# Minibinder variants against a cyclic-phosphate processing receiver domain

The target is the Cyclic-phosphate processing Receiver domain-containing protein.

Target sequence: MRIYLDDERTTPEGWTRAYWPDEVIKLLKAGGVEEISLDHDLGDDERGTGYDVVLWVEEAVALHGFVPPRMRVHSANSSAREKMEAGIRSIERLSAEKSKP

Starting minibinder: GDAAEWTDVEIELMPSHRFAFVRSLKTGRERRGQILRLKDPEYAALVIVDPNSRYIAFLIVPAADLKKPRVRAKARPASPAELKEIRALLRAQ

This is the structural model for those sequences.
Amino acid sequence: MRIYLDDERTTPEGWTRAYWPDEVIKLLKAGGVEEISLDHDLGDDERGTGYDVVLWVEEAVALHGFVPPRMRVHSANSSAREKMEAGIRSIERLSAEKSKP
Amino acid sequence: GDAAEWTDVEIELMPSHRFAFVRSLKTGRERRGQILRLKDPEYAALVIVDPNSRYIAFLIVPAADLKKPRVRAKARPASPAELKEIRALLRAQ
């Protein structure tokens, strides 16, 4: 399953749409997610942003041995993109360190 | 013991500032770290975690040293009172 977190853009063919971070997190917990693509701004910051997904995955990998999906950012918000991509690189490094012989 | 290996470290903070990559400057060994906020805001706990997710060292660093994403720091072993606080925080997460 490939998840596209966005409130407005057209969902790419072959992707599953999610509108809110809690929906993505529920699917991640259930398993079978190969890839996620995250917008940041979802129209209601009180309900959450794409960064909430990054933070959840970081904690899950660091504390619970979660195997992260492939993670991408498609946000037009450049400062949010930089912050989210830095988090993704750190998650990938954490996950790779568990895999080293 | 093991705490002595981690009294001189390079800390690379992850963006949440809850987790880190830690390198011993004494041995070159690299481990994951957890950063915990203590009641005294001048200090933070640095917990060294082995590849099997076991906690192997409990140290204290000045909170001021954790303002940069990458820093060399001197750490000290946690006192018994600090260790009690650290263990409570780890249990709660």

All structures and binding effects here are computed predictions, not bench measurements.

## The binder's second helix and contact loop

Round 1 is K84A. Binder Lys84, in the second helix, has no lasting contact with the target. Per the model, the mutation probably enhances recognition, and the variant becomes the current lead. Ala84 makes no contact either, so the benefit is presumably indirect. In the binder's contact loop, between its first two strands, Met14 gains target Ile91, Pro15 trades target Ala86 for Tyr51, and Ser16 adds a backbone hydrogen bond to target Glu58.

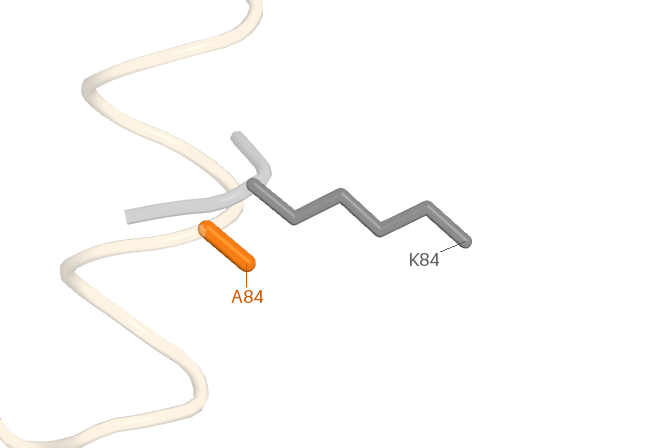
K84A, with the old side chain gray and the new one orange; target residues, blue in close-ups, are too distant to appear. Throughout, dashed lines are the polar contacts of just the one model drawn; some don't hold up in repeat predictions, and the text doesn't count them.

Round 2 combines S16N, F21H, P51L and Q93N. Binder Ser16 hydrogen-bonds to target Glu58, binder Phe21 lies against target Ser90, Arg93 and Leu94, and binder Gln93 meets target Leu63. Binder Pro51 has no regular partner. My guess from the prediction is that this set greatly weakens binding. No reliable complex emerges. Losing the phenyl ring may matter, but the four effects cannot be separated.

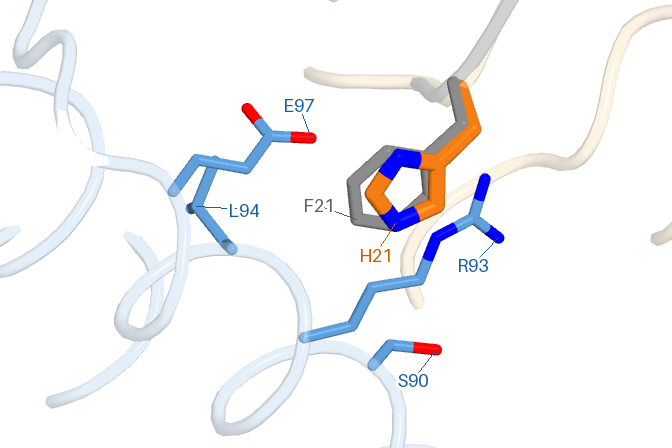
F21H superimposed on the lead's pose, beside target Ser90, Arg93, Leu94 and Glu97.

Round 3 is P15H, at a loop proline that touches target Tyr51, Glu58 and Gly87 and forms a backbone hydrogen bond to that tyrosine. With histidine in place, predicted binding falls sharply. His15 finds several partners, including target Tyr51, Lys83 and Ala86, but the binder shifts and its Met14 loses target Glu58, Ser90 and Ile91. The new contacts probably fail to repay that lost packing.

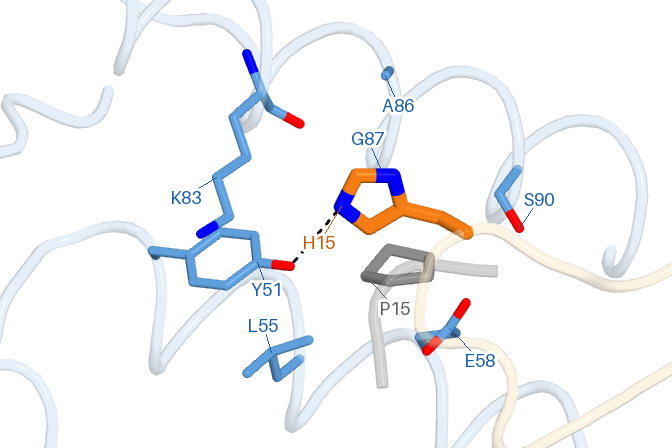
P15H among target Tyr51, Glu58, Lys83, Ala86, Gly87 and Ser90.

Round 4 is F19Y, on the second strand, where binder Phe19 rests against target Glu58, Ala62 and Leu63. The variant behaves in the model as a severely compromised binder. Tyr19 keeps the same neighbors, so the contacts don't explain it. One possibility is that the added hydroxyl sheds water without finding a hydrogen-bond partner.

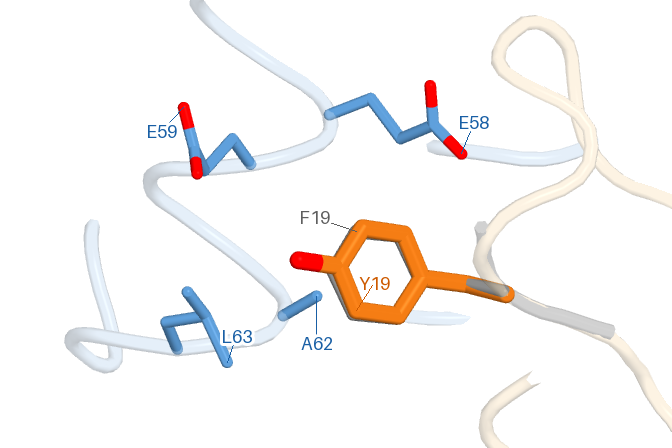
F19Y beside target Glu58, Glu59, Ala62 and Leu63.

Round 5 pairs M14L with V49L. Binder Met14 nestles among target Glu58, Ser90, Ile91 and Leu94, while binder Val49, on the fourth strand, has no stable contact. Predicted target engagement improves, and both mutations join the current lead. Leu14 keeps those partners except Ile91, and Leu49 grazes target Ala62 and Leu63. The pose shifts, and binder Arg18 now lies against target Leu55 and hydrogen-bonds to its backbone. That reseating may be the benefit, though neither mutation can claim it alone.

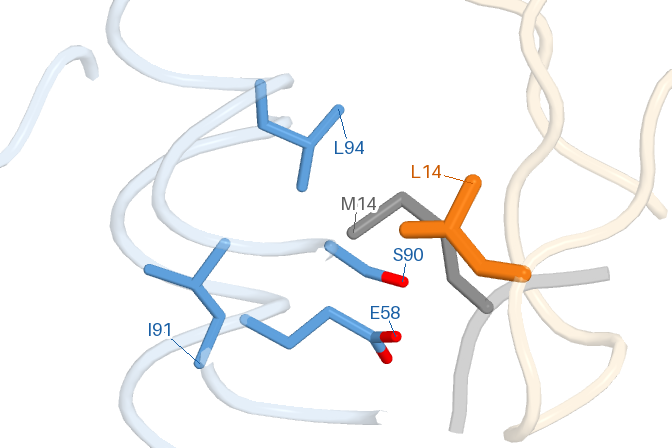
M14L among target Glu58, Ser90, Ile91 and Leu94.

Round 6 brings R18K and F21E. Besides holding target Leu55, binder Arg18 forms salt bridges with target Glu58 and Glu59. Binder Phe21 covers target Arg93, Leu94 and Glu97. The computed effect on binding is strongly unfavorable, and the model cannot place the binder with confidence. A carboxylate probably suits a leucine and a neighboring glutamate poorly, and lysine may add to the damage.

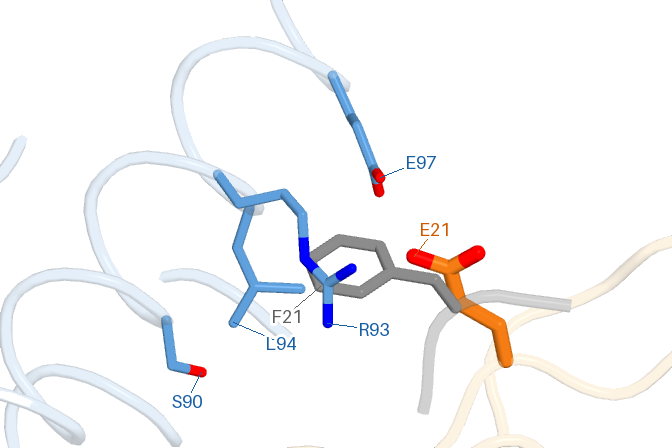
F21E with target Ser90, Arg93, Leu94 and Glu97.

## The third strand and its surroundings

Round 7 is P15D with R31K. Binder Pro15 sits on target Ala86, and binder Arg31, on the third strand, just brushes target Lys100 and Pro101. Per the model, the pair probably impairs recognition. Asp15 hardly reaches target Ala86, and Lys31 holds no contact. Replacing a rigid, nonpolar ring with a charge may loosen the loop's fit, although R31K could contribute.

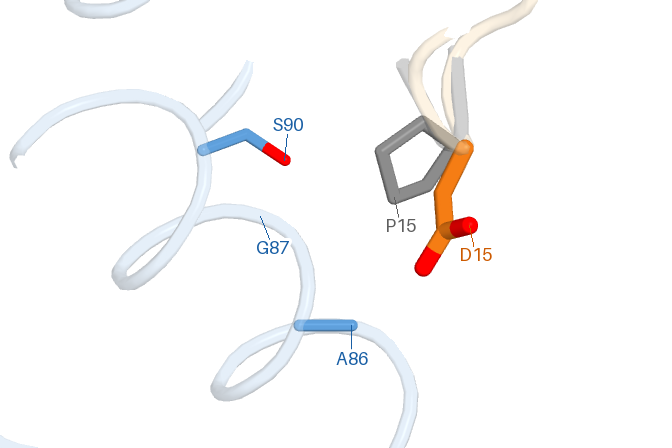
P15D near target Ala86, Gly87 and Ser90.

Round 8 tries R32L and Q34N. Binder Arg32 hydrogen-bonds to the backbone of target Ala62 and leans on target Leu94, while binder Gln34 touches target Leu63. My reading of the prediction is that binding weakens. Leu32 touches both of the arginine's partners without the hydrogen bond, and the shorter Asn34 loses contact. Binder Arg18 also gives up its bond to target Leu55, so several small losses may be adding up.

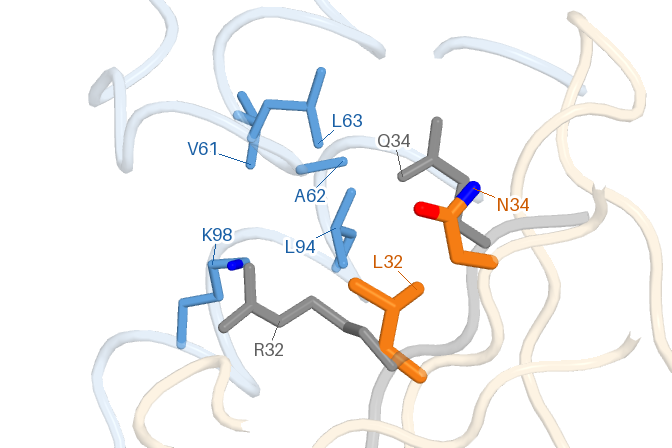
R32L and Q34N with target Val61, Ala62, Leu63, Leu94 and Lys98.

Round 9 is R87E, at a second-helix arginine with no persistent target contact. With glutamate in place, predicted binding stays about level, and the current lead is kept. Binder Glu87 touches nothing on the target either, which probably explains the tolerance. Binder Glu30 no longer sits close to the like-charged target Glu97, to no evident benefit.

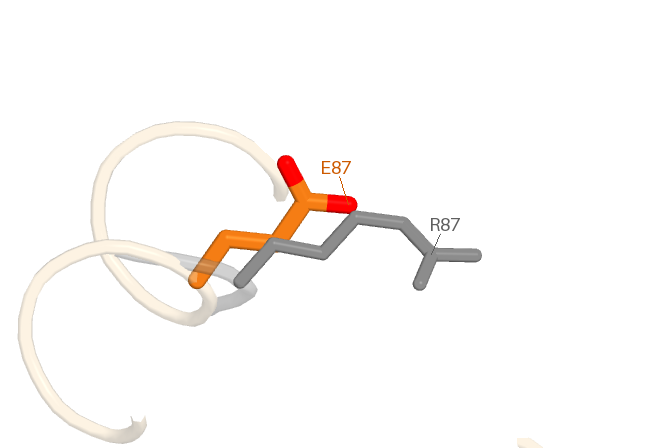
R87E, with no target residue near enough to draw.

Round 10 combines F19H, R31Y, S53N and Q93M. Binder Phe19 covers target Glu58, Glu59, Ala62 and Leu63, and binder Ser53 bonds to the backbone of that alanine and touches the leucine. Binder Arg31 skims the target's tail, and binder Gln93 now has no partner. The variant is modelled as a much poorer binder. His19 stays on its patch and hydrogen-bonds to target Glu59, and Met93 reaches target Leu63, but Tyr31 makes no contact and Asn53 only grazes target Lys98. I suspect the more polar ring and the lost serine bond, though neither is tested alone.

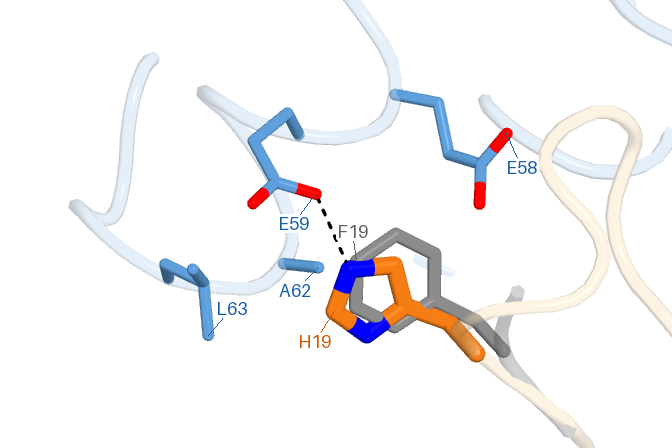
F19H against target Glu58, Glu59, Ala62 and Leu63.

## The first strand and the wider sheet

Round 11 is E12D with L14I. Binder Glu12, on the first strand, forms a salt bridge with target Arg93, and binder Leu14 contacts target Glu58, Ser90 and Leu94. Predicted engagement is comparable to the current lead's, so neither mutation is kept. Asp12 preserves the bridge. Ile14 loses target Leu94, perhaps offset by a new bridge from binder Glu30 to target Arg93.

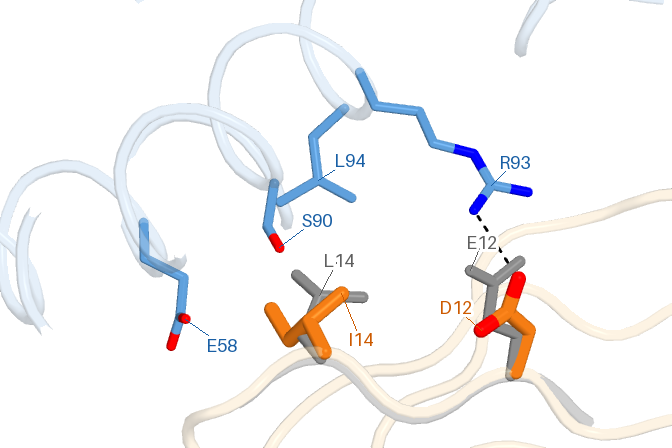
L14I and E12D with target Glu58, Ser90, Arg93 and Leu94.

Round 12 groups E12D, P15N, R31A and R32P. The old residues respectively bridge to target Arg93, rest on target Ala86, brush the target's tail, and hold target Ala62 and Leu94. The computed effect is roughly neutral, and the current lead stands. Asp12 keeps the bridge, Asn15 makes only glancing contacts, and Ala31 makes none. Pro32 retains target Leu94 but loses the backbone bond, while binder Ser53 gains a hydrogen bond to target Lys98. Apparently neither binder Pro15 nor Arg32 is indispensable in this combination.

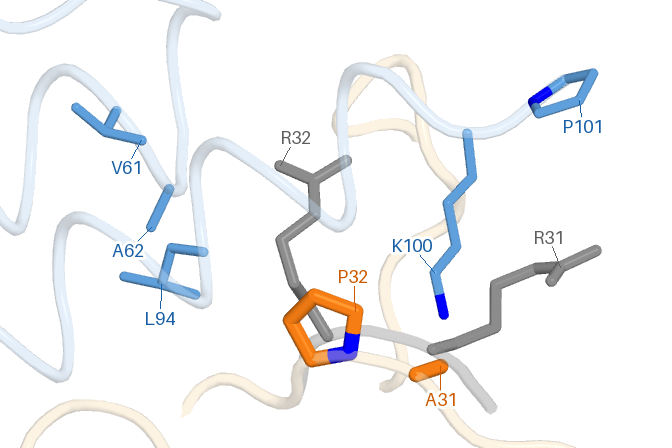
R32P and R31A near target Val61, Ala62, Leu94, Lys100 and Pro101.

Round 13 makes P15I, R18G, F21N and L49F. The proline touches target Ala86, the arginine holds target Leu55, Glu58 and Glu59, the phenylalanine covers target Arg93, Leu94 and Glu97, and the leucine grazes target Ala62 and Leu63. Per the model, this set probably impairs recognition severely. No dependable pose results, plausibly because salt bridges and aromatic packing are removed together.

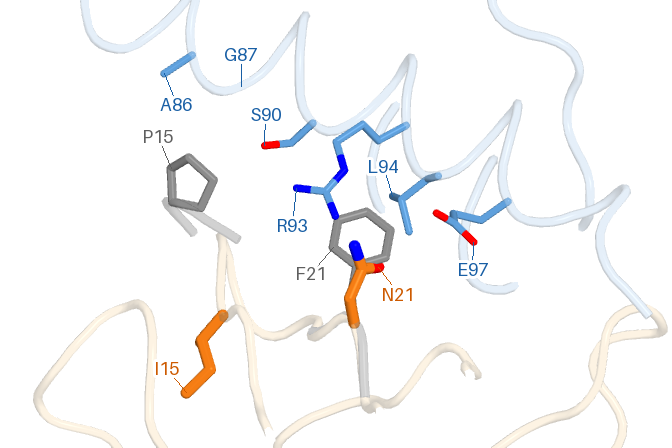
F21N and P15I overlaid on the lead's pose, with target Ala86, Gly87, Ser90, Arg93, Leu94 and Glu97.

Round 14 makes R32V, Q34R, P51S and R87E. Binder Arg32 holds target Ala62 and Leu94, binder Gln34 meets target Leu63, and binder Pro51 lightly touches target Lys98 and Lys100. Binder Arg87 has no partner. Going by the prediction, my guess is that binding strengthens, and all four enter the current lead. Val32 keeps target Leu94, Arg34 and Ser51 inherit their predecessors' contacts, and Glu87 stays clear. Binder Asp50, through a backbone bond, and Ser53 now both hydrogen-bond to target Lys98. Serine at 51 may let that loop settle closer, but the credit belongs to the set, and R87E alone was neutral.

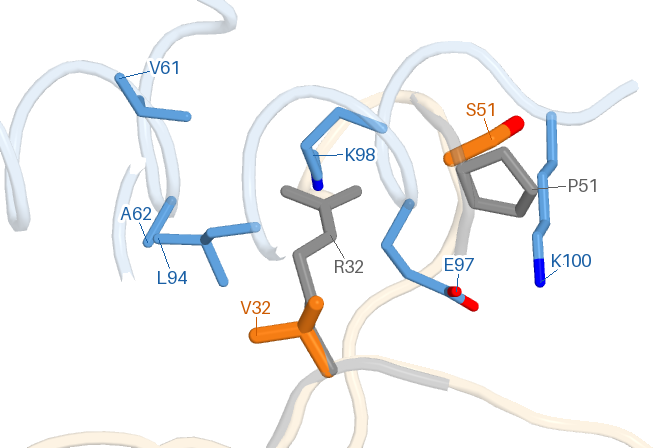
R32V and P51S with target Val61, Ala62, Leu94, Glu97, Lys98 and Lys100.

## The loop arginine and the second strand

Round 15 pairs E12D with R18K. Binder Glu12 bridges to target Arg93, and binder Arg18 engages target Leu55, Glu58 and Glu59. With both mutations in place, predicted binding falls. Asp12 keeps its bridge, whereas Lys18 scarcely reaches target Glu58. Since E12D appeared in two neutral variants, lysine is the likelier cause. It has the charge but lacks the broad guanidinium group that lets arginine bond to several partners at once.

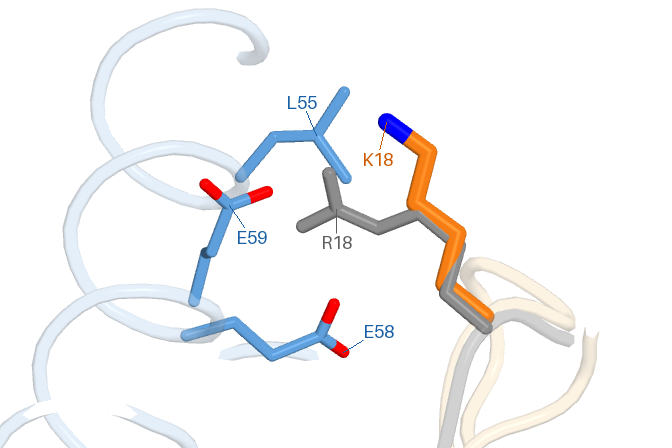
R18K beside target Leu55, Glu58 and Glu59.

Round 16 is F19I with F21L. Binder Phe19 spans target Glu58, Glu59, Ala62 and Leu63, and binder Phe21 lies on target Arg93 and Leu94. The variant behaves as a far weaker binder in the model. Ile19 loses both glutamates, Leu21 only skims its partners, and binder Arg18 lets go of target Leu55. Hydrophobicity alone seems insufficient, as these smaller side chains cover less surface than the rings.

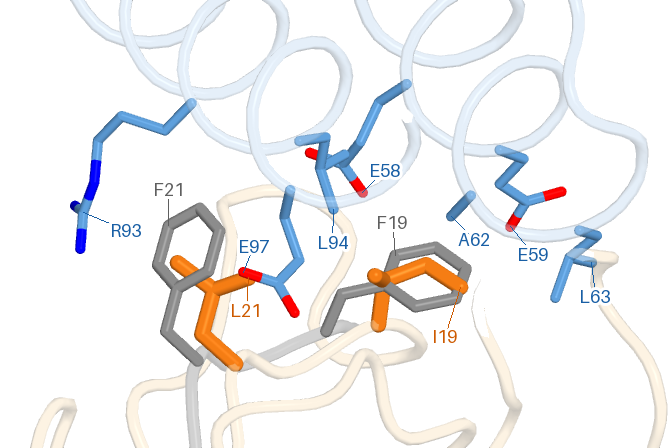
F19I and F21L facing target Glu58, Glu59, Ala62, Leu63, Arg93 and Leu94.

Round 17 combines E12Q, F19D, E30K and Y55T. Binder Glu12 pairs with target Arg93, binder Phe19 covers the patch from target Glu58 to Leu63, binder Glu30 sits near target Glu97, and binder Tyr55 brushes target Leu63. Predicted engagement is greatly reduced, with no trustworthy pose. Aspartate facing two target glutamates is a likely problem, and any benefit from reversing the charge at binder position 30 would be hidden.

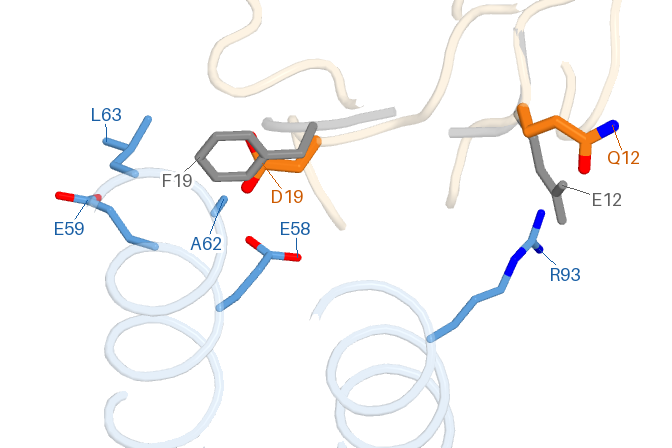
F19D and E12Q placed on the lead's pose, with target Glu58, Glu59, Ala62, Leu63 and Arg93.

Round 18 is R18M with F19K. Both old residues contact target Glu58 and Glu59, with the arginine also on target Leu55 and the ring on target Ala62 and Leu63. The computed effect is strongly unfavorable, and no convincing complex forms. Moving the positive charge one position along probably sacrifices both the arginine's bonding geometry and the ring's packing.

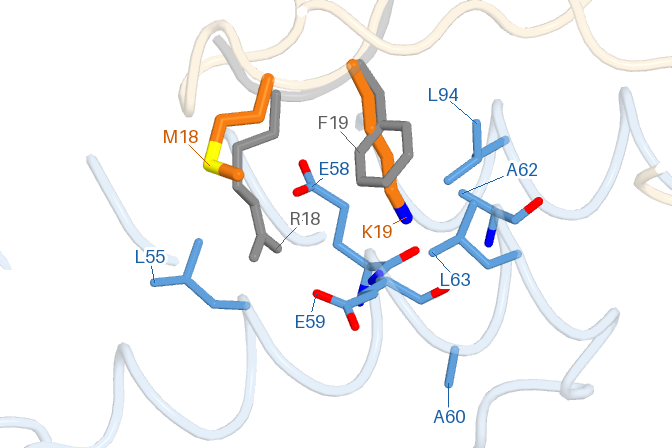
F19K and R18M mapped onto the lead's pose, with target Leu55, Glu58, Glu59, Ala62 and Leu63.

## The whole interface

The best design is the round 14 variant, carrying M14L, R32V, Q34R, V49L, P51S, K84A and R87E. It is predicted to bind far better than the start, with a confidently modelled interface.

Final sequence: GDAAEWTDVEIELLPSHRFAFVRSLKTGRERVGRILRLKDPEYAALVILDSNSRYIAFLIVPAADLKKPRVRAKARPASPAELAEIEALLRAQ

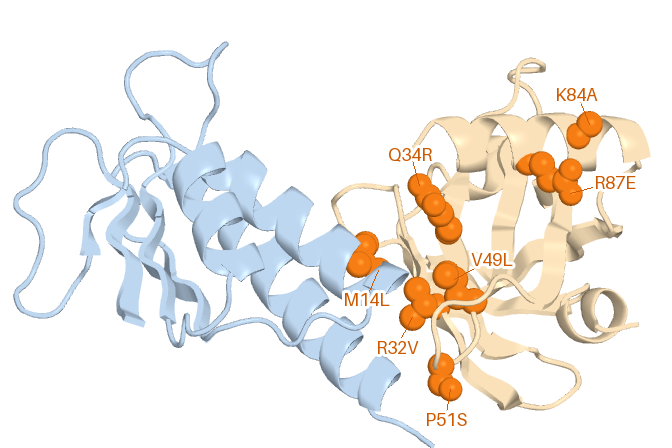
The final complex, with the target pale blue, the binder pale orange and side chains that differ from the start as orange spheres.

The predictions favor a binder built around Arg18, Phe19 and Phe21. Arginine pairs with target Glu58 and Glu59 and bonds to the backbone of target Leu55. Phe19 covers those glutamates plus target Ala62 and Leu63, and even tyrosine is a poor substitute. Phe21 lies on target Arg93 and Leu94, though its evidence comes only from combined mutations.

Around that core, the favored binder has an acid at 12 for target Arg93, leucine or isoleucine at 14, proline at 15 (asparagine passes in one combination), and serine at 16 for target Glu58. Valine suffices at 32 against target Leu94, and a long side chain at 34 reaches target Leu63. Binder Asp50 and Ser53 hydrogen-bond to target Lys98, with the serine also bonding to the backbone of target Ala62 and Leu63.

The predictions disfavor histidine at binder position 15, and every variant tried that replaces Arg18 or puts a polar, charged or smaller residue at 19 or 21.